Biochemist: The target is an anti-sigma factor antagonist from Actinoplanes, with this sequence: MRPFVSGSPDSEPVTPVTGLTAGGDELTIRLAGELDGSTAPSLRAQLENMIAVGPVQRVLVDLSGVDFCDSATVRVFVVLAAALAGRGAELRLHGARPHIAWLLRRLGAAHLLSER

The starting minibinder is: PPRLVRIRIFFEFDDGLYALAEIEYDLDPPDFDPRNPPFRFRFYVADENGNPVPEAEARRKAAAALEYTRAYFAERGLPLPADLTVDDIPIN

Modelled complex:
């Protein structure tokens, strides 16, 4: 049994977006920390603004720094993936740690996971 | 100011099952009773694909997760009801 603990009684909330890299028609957005209902509205607004600026064909969301993800956050990814698909672009989730990948599968977002 | 405690403990088991213990309580609610503080404690147990598992197996994983959670809280002086059992905690 391998436990992993997320959260702390003394933790301050942090902004989830920690990095942005654009190259050609691809946009990479790095997220970190605990992603839940308290961060989901601002995360959605930030991601929408980032993908609205240019002719983006592929959005890679780097989850390697993410410690938690819930259904509110999955809905953000699903909605944005659908919006991108409507304009011929795609969204993929990349670098999820094993427990985050498990959460994403349990919450119905397995189809967004990059194979690597 | 409200003092919200939110702790999540993930468990990866050697047989390919996973569990999540989710603990949340507010130490400053309007009708605070220190003998029965309002809190929420839940287990989620599933296989590696997020699919349900038989109840008996889910309860065994929840019991192992609860034992670890008690030790984690005790080591840090965090409050947790002393008589809590797996039967007191919703699973899935």
């Amino acid at each position: 049994m391998r436990p992993f603990v997320s959260g702390s009684p003394d933790s301050e909330p942090v902004t989830p977006v920690t990095g942005l890299t654009a190259g050609g028609d691809e946009l990479t957005i790095r997220l970190a920390g605990e992603l839940d209902g308290s961060t989901a509205p601002s995360l959605r607004a930030q991601l929408e603004n980032m993908i609205a600026v240019g002719p983006v064909q592929r959005v890679l969301v780097d989850l390697s720094g993410v410690d938690f993800c819930d259904s509110a956050t999955v809905r953000v990814f699903v909605v944005l993936a659908a919006a991108l698909a409507g304009r011929g672009a795609e969204l993929r989730l990349h670098g999820a740690r094993p427990h985050i990948a498990w959460l994403l599968r349990r919450l119905g977002a397995a189809h967004l996971l990059s194979e690597r | 100011p409200p003092r919200l405690v939110r702790i999540r403990i993930f468990f990866e088991f050697d047989d390919g099952l996973y569990a999540l213990a989710e603990i949340e309580y507010d130490l400053d609610p309007p009708d605070f009773d220190p003998r029965n503080p309002p809190f929420r404690f839940r287990f989620y147990v599933a296989d590696e694909n997020g699919n349900p598992v038989p109840e008996a197996e889910a309860r065994r994983k929840a019991a192992a997760a609860l034992e670890y959670t008690r030790a984690y809280f005790a080591e840090r002086g965090l409050p947790l009801p002393a008589d809590l059992t797996v039967d007191d905690i919703p699973i899935n």

Structural biologist: Every structure and binding effect we discuss is computed rather than measured.

Biochemist: Does I9→E/A46→G reduce the binder's predicted affinity?

Structural biologist: Yes, it reduces it. In the starting design, our reference, binder I9 rests against target V5 and A46 against target W102. The variant has no reliable placement. A charge beside valine may be costly, but this design cannot separate the mutations.

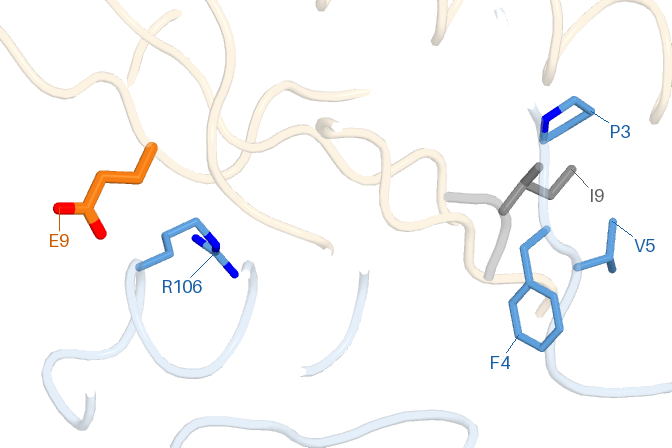
I9→E overlaid on the reference pose near target P3, F4 and V5, with the old side chain gray, the new orange and target residues blue. Only one of the repeated predictions is pictured each time, with dashes for its possible hydrogen bonds; only those that persist from model to model count as bonds in the text.

Biochemist: Does R8→E/F13→G help or hurt?

Structural biologist: It hurts predicted binding, leaving the pose uncertain. On the binder's first strand, R8 forms a salt bridge with target D36, and F13 covers target M1. Glutamate would probably repel D36, while glycine offers M1 no side chain.

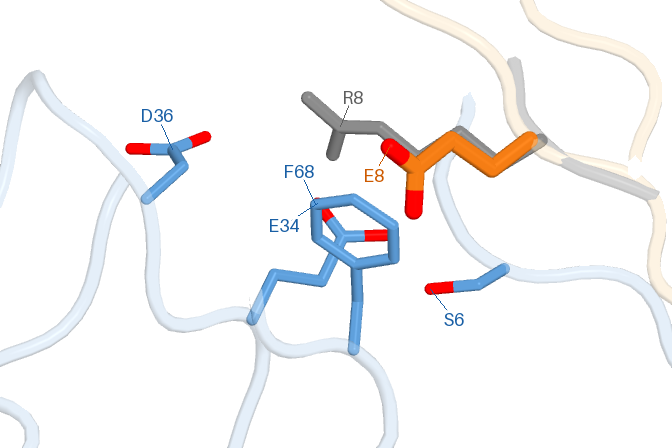
R8→E overlaid on the reference pose near target S6, D36 and F68.

Biochemist: How does F13→L/Y72→R bind compared with the reference?

Structural biologist: More weakly in the model, with no dependable pose. The original rings meet target M1 and V5, and a smaller leucine or charged arginine may cover those nonpolar groups less well.

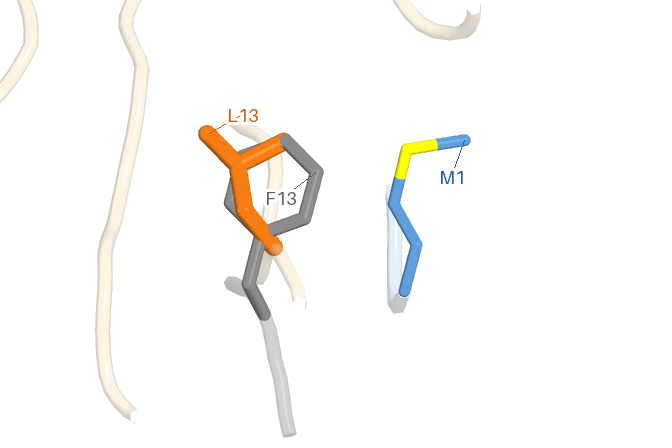
F13→L overlaid on the reference pose beside target M1.

Biochemist: Does Y18→K lower the affinity?

Structural biologist: No, predicted affinity stays about the same. On the binder's second strand, lysine lies against target W102 as tyrosine does, presumably using its hydrocarbon stem, and binder L20 gains contact with target F68. We keep the reference.

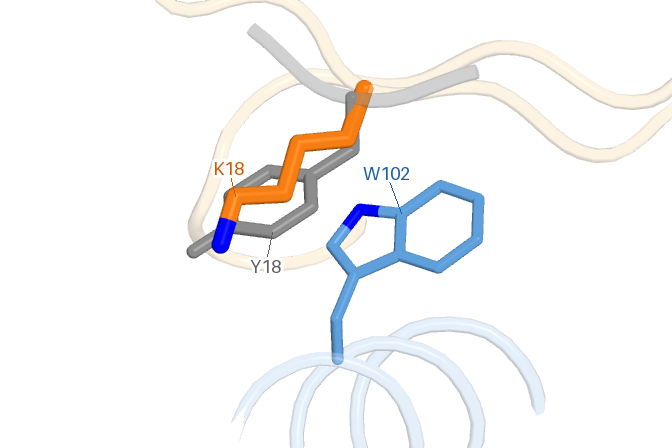
Y18→K beside target W102.

Biochemist: Is I9→E/Y68→W/N92→D a help or a hindrance?

Structural biologist: A predicted hindrance, and the pose is unresolved. In the reference, binder Y68 touches target M1 and P3, while N92 has no steady partner. Glutamate beside target V5 is again a suspect, though not tested alone.

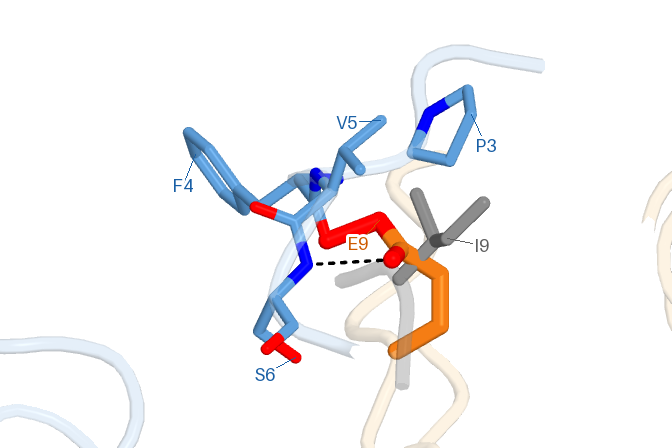
I9→E near target P3, F4, V5 and S6.

Biochemist: Describe how I7→F/F13→A compares with the reference.

Structural biologist: It is predicted to bind more weakly, without a trustworthy pose. Binder I7 only grazes the target from V5 to P9. A ring there might crowd the strand, or alanine at 13 might leave target M1 uncovered.

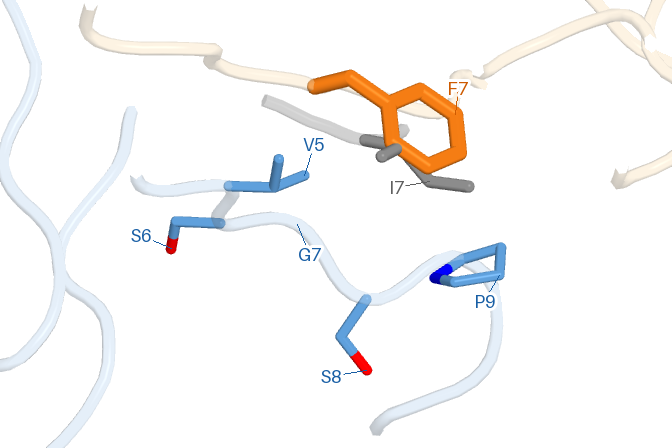
I7→F along target V5 to P9.

Biochemist: Does R8→A/D47→I cost affinity?

Structural biologist: Yes, in the prediction, and no clear pose emerges. Alanine cannot replace R8's bridge to target D36 or its contact with target F68. Isoleucine might also distort the binder loop whose backbone, at D47, bonds to target W102.

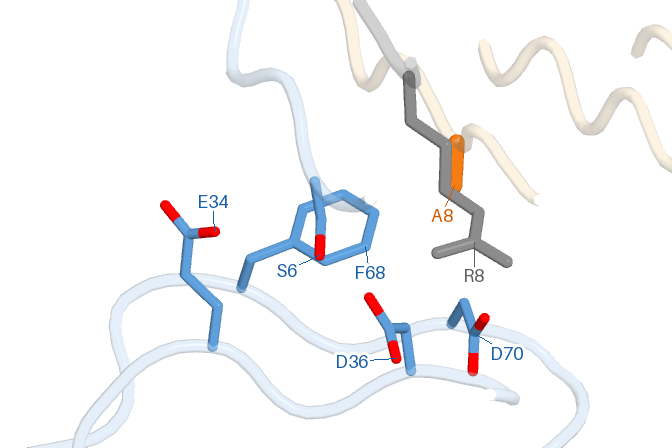
R8→A near target D36, F68 and D70.

Biochemist: Does R8→K/D14→E/D47→S help or hurt?

Structural biologist: It hurts computed binding, again with an uncertain pose. Lysine keeps the charge but may lack arginine's reach toward target D36. Yet binder D14, which skims target M1, and D47, bonded to target W102, change too, so the cause is open.

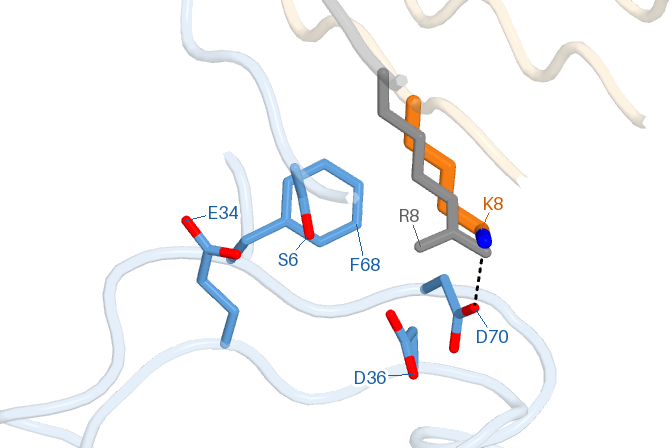
R8→K near target D36, F68 and D70.

Biochemist: How does A46→G compare on its own?

Structural biologist: It is predicted to bind far more tightly, and becomes the reference. Alanine on the binder's third strand presses against target W102, whereas glycine only brushes W102 and R106. Binder R6 gains target G37 and R8 a hydrogen bond to target S6, although L20 loses target W102 and Y44 loses target R106. Removing the methyl probably lets the partners settle into a better fit. That also points to I9→E as the first design's problem.

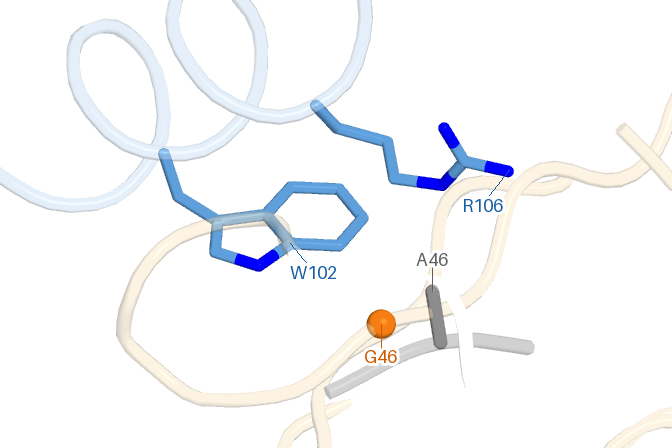
A46→G beside target W102 and R106.

Biochemist: Does E12→D/A19→V weaken binding?

Structural biologist: Yes, greatly, by prediction, and the placement becomes unreliable. Binder E12 pairs backbones with target R2 and forms a salt bridge with it, which the shorter aspartate may not manage. Valine could also crowd target W102, which A19 scarcely touches.

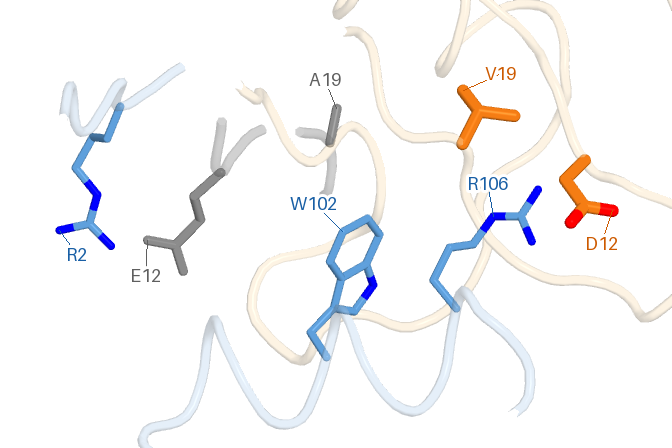
E12→D/A19→V overlaid on the reference pose near target R2, W102 and R106.

Biochemist: Does Y72→A help or hurt?

Structural biologist: It hurts in the model. Tyrosine reaches from the binder's helix to target V5, while alanine makes no lasting contact. Binder R6 trades target G37 for a bridge to D36, and R8 loses some contact with target S6. The ring seems to steady the paired strands.

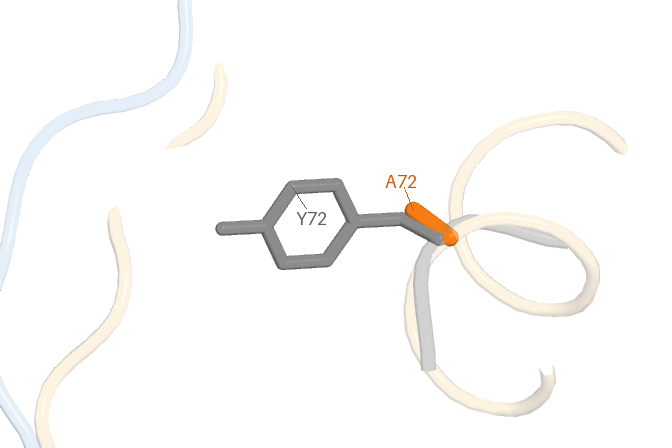
Y72→A with the old binder overlaid on the new pose and no target residue close enough to draw.

Biochemist: Describe the binding of F10→H/E48→M against the reference.

Structural biologist: The predicted binding is weaker. Binder F10 sits among target F4, F68, H99 and W102. Histidine keeps the backbone pairing with F4 but loses W102, while M48 retains the backbone bond to target R105. A smaller, more polar ring plausibly suits this aromatic cluster less well.

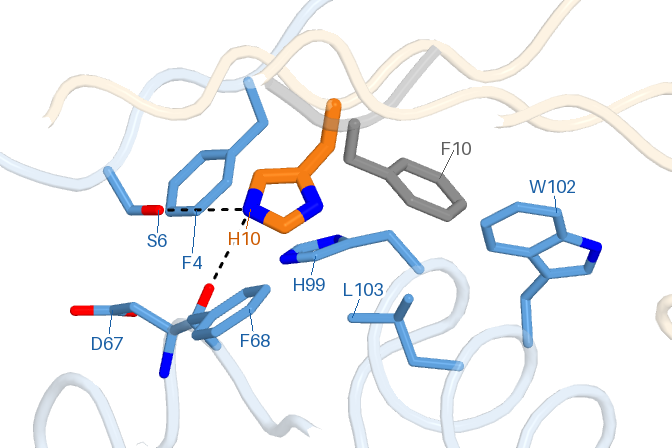
F10→H among target F4, F68, H99 and W102.

Biochemist: Does F10→Y/G46→Q/E48→N reduce affinity?

Structural biologist: Yes, the predicted drop is large, with no convincing pose. Glutamine puts bulk beside target W102, where even alanine seems too much. The hydroxyl added in the aromatic cluster, or the changed loop by target R105, could also contribute.

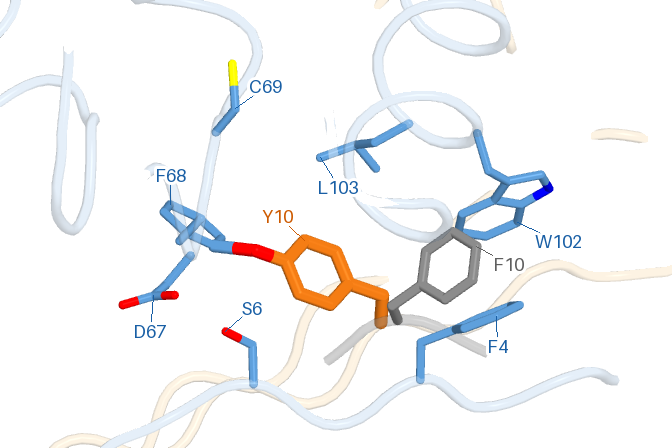
F10→Y near target F4, F68, W102 and L103.

Biochemist: What about D14→I, help or harm?

Structural biologist: Severe harm to predicted binding, and the model cannot place it securely. In the reference, this binder loop aspartate hydrogen-bonds to the backbone of target M1. Isoleucine's side chain cannot, so an anchor at the strand's end is probably lost.

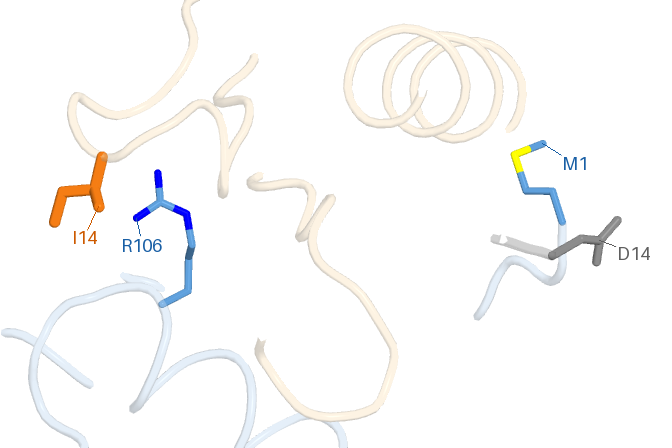
D14→I overlaid on the reference pose near target M1 and R106.

Biochemist: How does Y18→K/R40→E bind relative to the reference?

Structural biologist: More tightly, the model predicts, so both mutations carry forward. K18 still meets target W102, and binder position 40 has no steady target contact before or after. Binder R6 gains target D36 while binder V5 loses target P9. These contacts don't explain the gain, and Y18→K was neutral only in an earlier background, so neither mutation can take the credit.

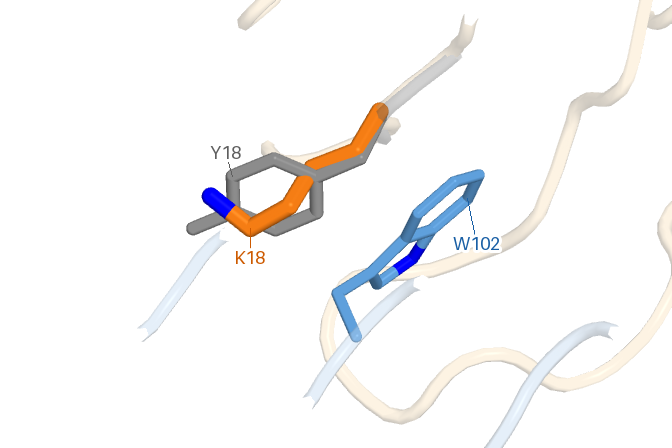
Y18→K beside target W102.

Biochemist: Does N49→D/Y68→W/N92→D lower affinity?

Structural biologist: No, it raises predicted affinity, and this becomes the reference. Binder W68 keeps target M1 and P3 and also reaches V5. D49 retains the backbone bond to target R105, and D92 makes one to target R106, which N92 only grazes. Binder R8 loses target D36. The broader ring and the acids near arginines could each help, but none is isolated.

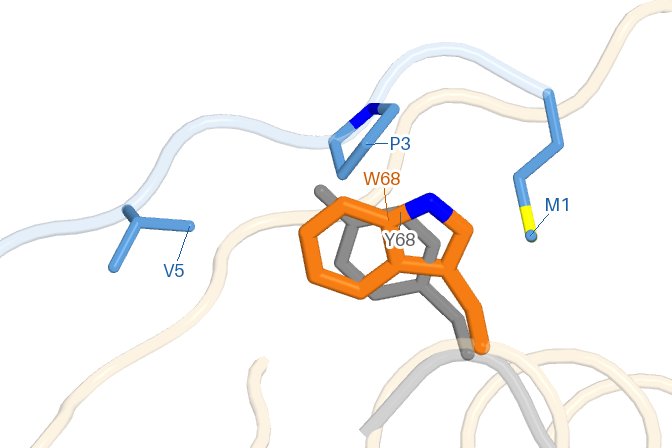
Y68→W beside target M1, P3 and V5.

Biochemist: Does F10→Y/E48→P/R70→K help or hurt?

Structural biologist: It hurts, by prediction. Binder Y10 keeps target F68, H99 and W102 and adds side-chain contact with F4. P48 still bonds to target R105, and binder position 70 stays off the interface. The contacts don't explain the loss, though a buried hydroxyl or stiffened loop might.

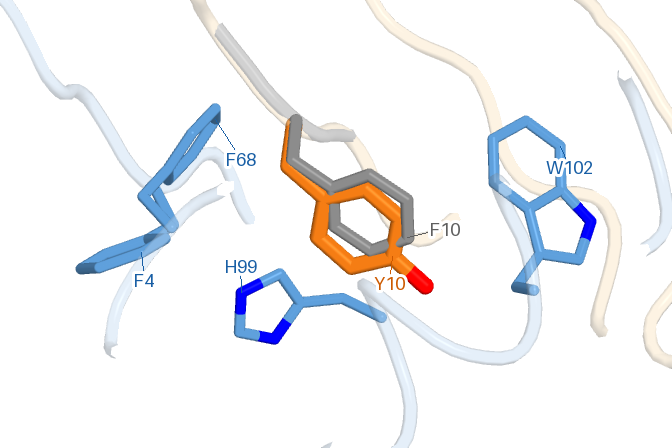
F10→Y among target F4, F68, H99 and W102.

Biochemist: Describe how I9→E alone compares with the reference.

Structural biologist: It is expected to bind more weakly. Glutamate leaves target V5 for P3. Binder R8 regains target D36 but loses its backbone pairing with target S6, and binder R6 loses target D36 and S38. The charge seems to loosen the strand pairing, which fits both earlier designs containing it.

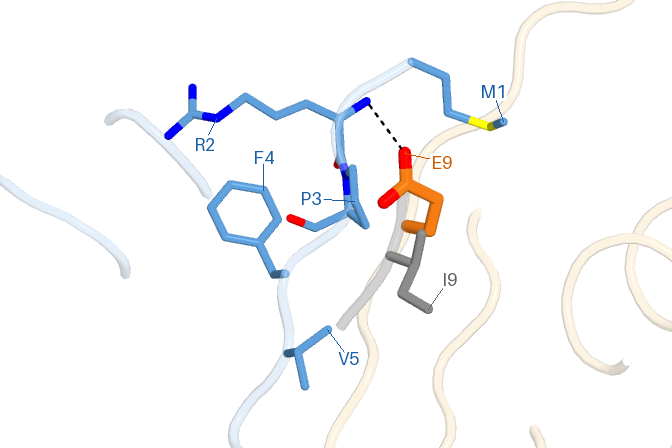
I9→E along target M1 to V5.

Biochemist: Does L4→F/F10→L/D49→E reduce affinity?

Structural biologist: Yes, sharply, in the model. Binder L10 keeps target F68 and H99 but loses W102, as histidine does. Binder F4 only skims target P9, and E49 keeps the bond to target R105. The missing ring at 10 is the likeliest cause, though it isn't isolated.

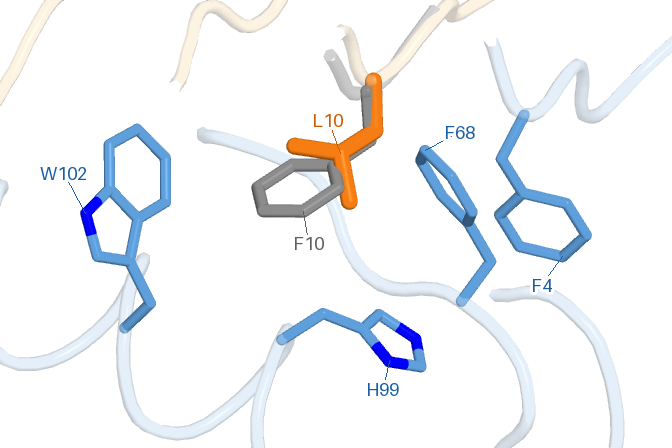
F10→L among target F4, F68, H99 and W102.

Biochemist: Which design is best overall?

Structural biologist: The one carrying Y18→K/R40→E/A46→G/N49→D/Y68→W/N92→D, which has a confidently modelled interface and is predicted to bind far better than the start: PPRLVRIRIFFEFDDGLKALAEIEYDLDPPDFDPRNPPFEFRFYVGDEDGNPVPEAEARRKAAAALEWTRAYFAERGLPLPADLTVDDIPID

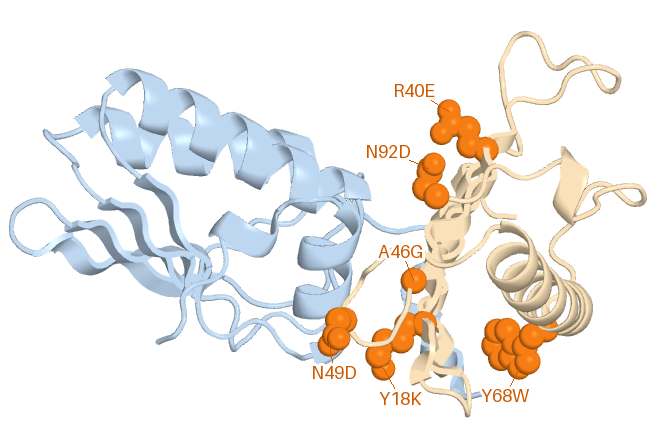
The whole final complex, with the target pale blue, the binder pale orange and side chains that differ from the start as orange spheres.

Biochemist: So what does this target want from a binder?

Structural biologist: The predictions favor a strand that pairs, through binder positions 8, 10 and 12, with target S6, F4 and R2. They favor arginine at 8 near target D36 and D70, phenylalanine at 10 against target F68, H99 and W102, and glutamate at 12, although those positions were only changed alongside others. Binder I9, F11, F13, W68 and Y72 supply nonpolar cover for target M1, P3 and V5, and aspartate at 14 holds target M1's backbone.

Along the target's helix, they favor glycine at binder 46, with the loop backbone from 47 to 49 bonding to target W102 and R105. Binder 18 accepts tyrosine or lysine. The clearest things to avoid are glutamate at 9, isoleucine in place of the hydrogen-bonding side chain at 14, added bulk at 46 and removing the ring at 72.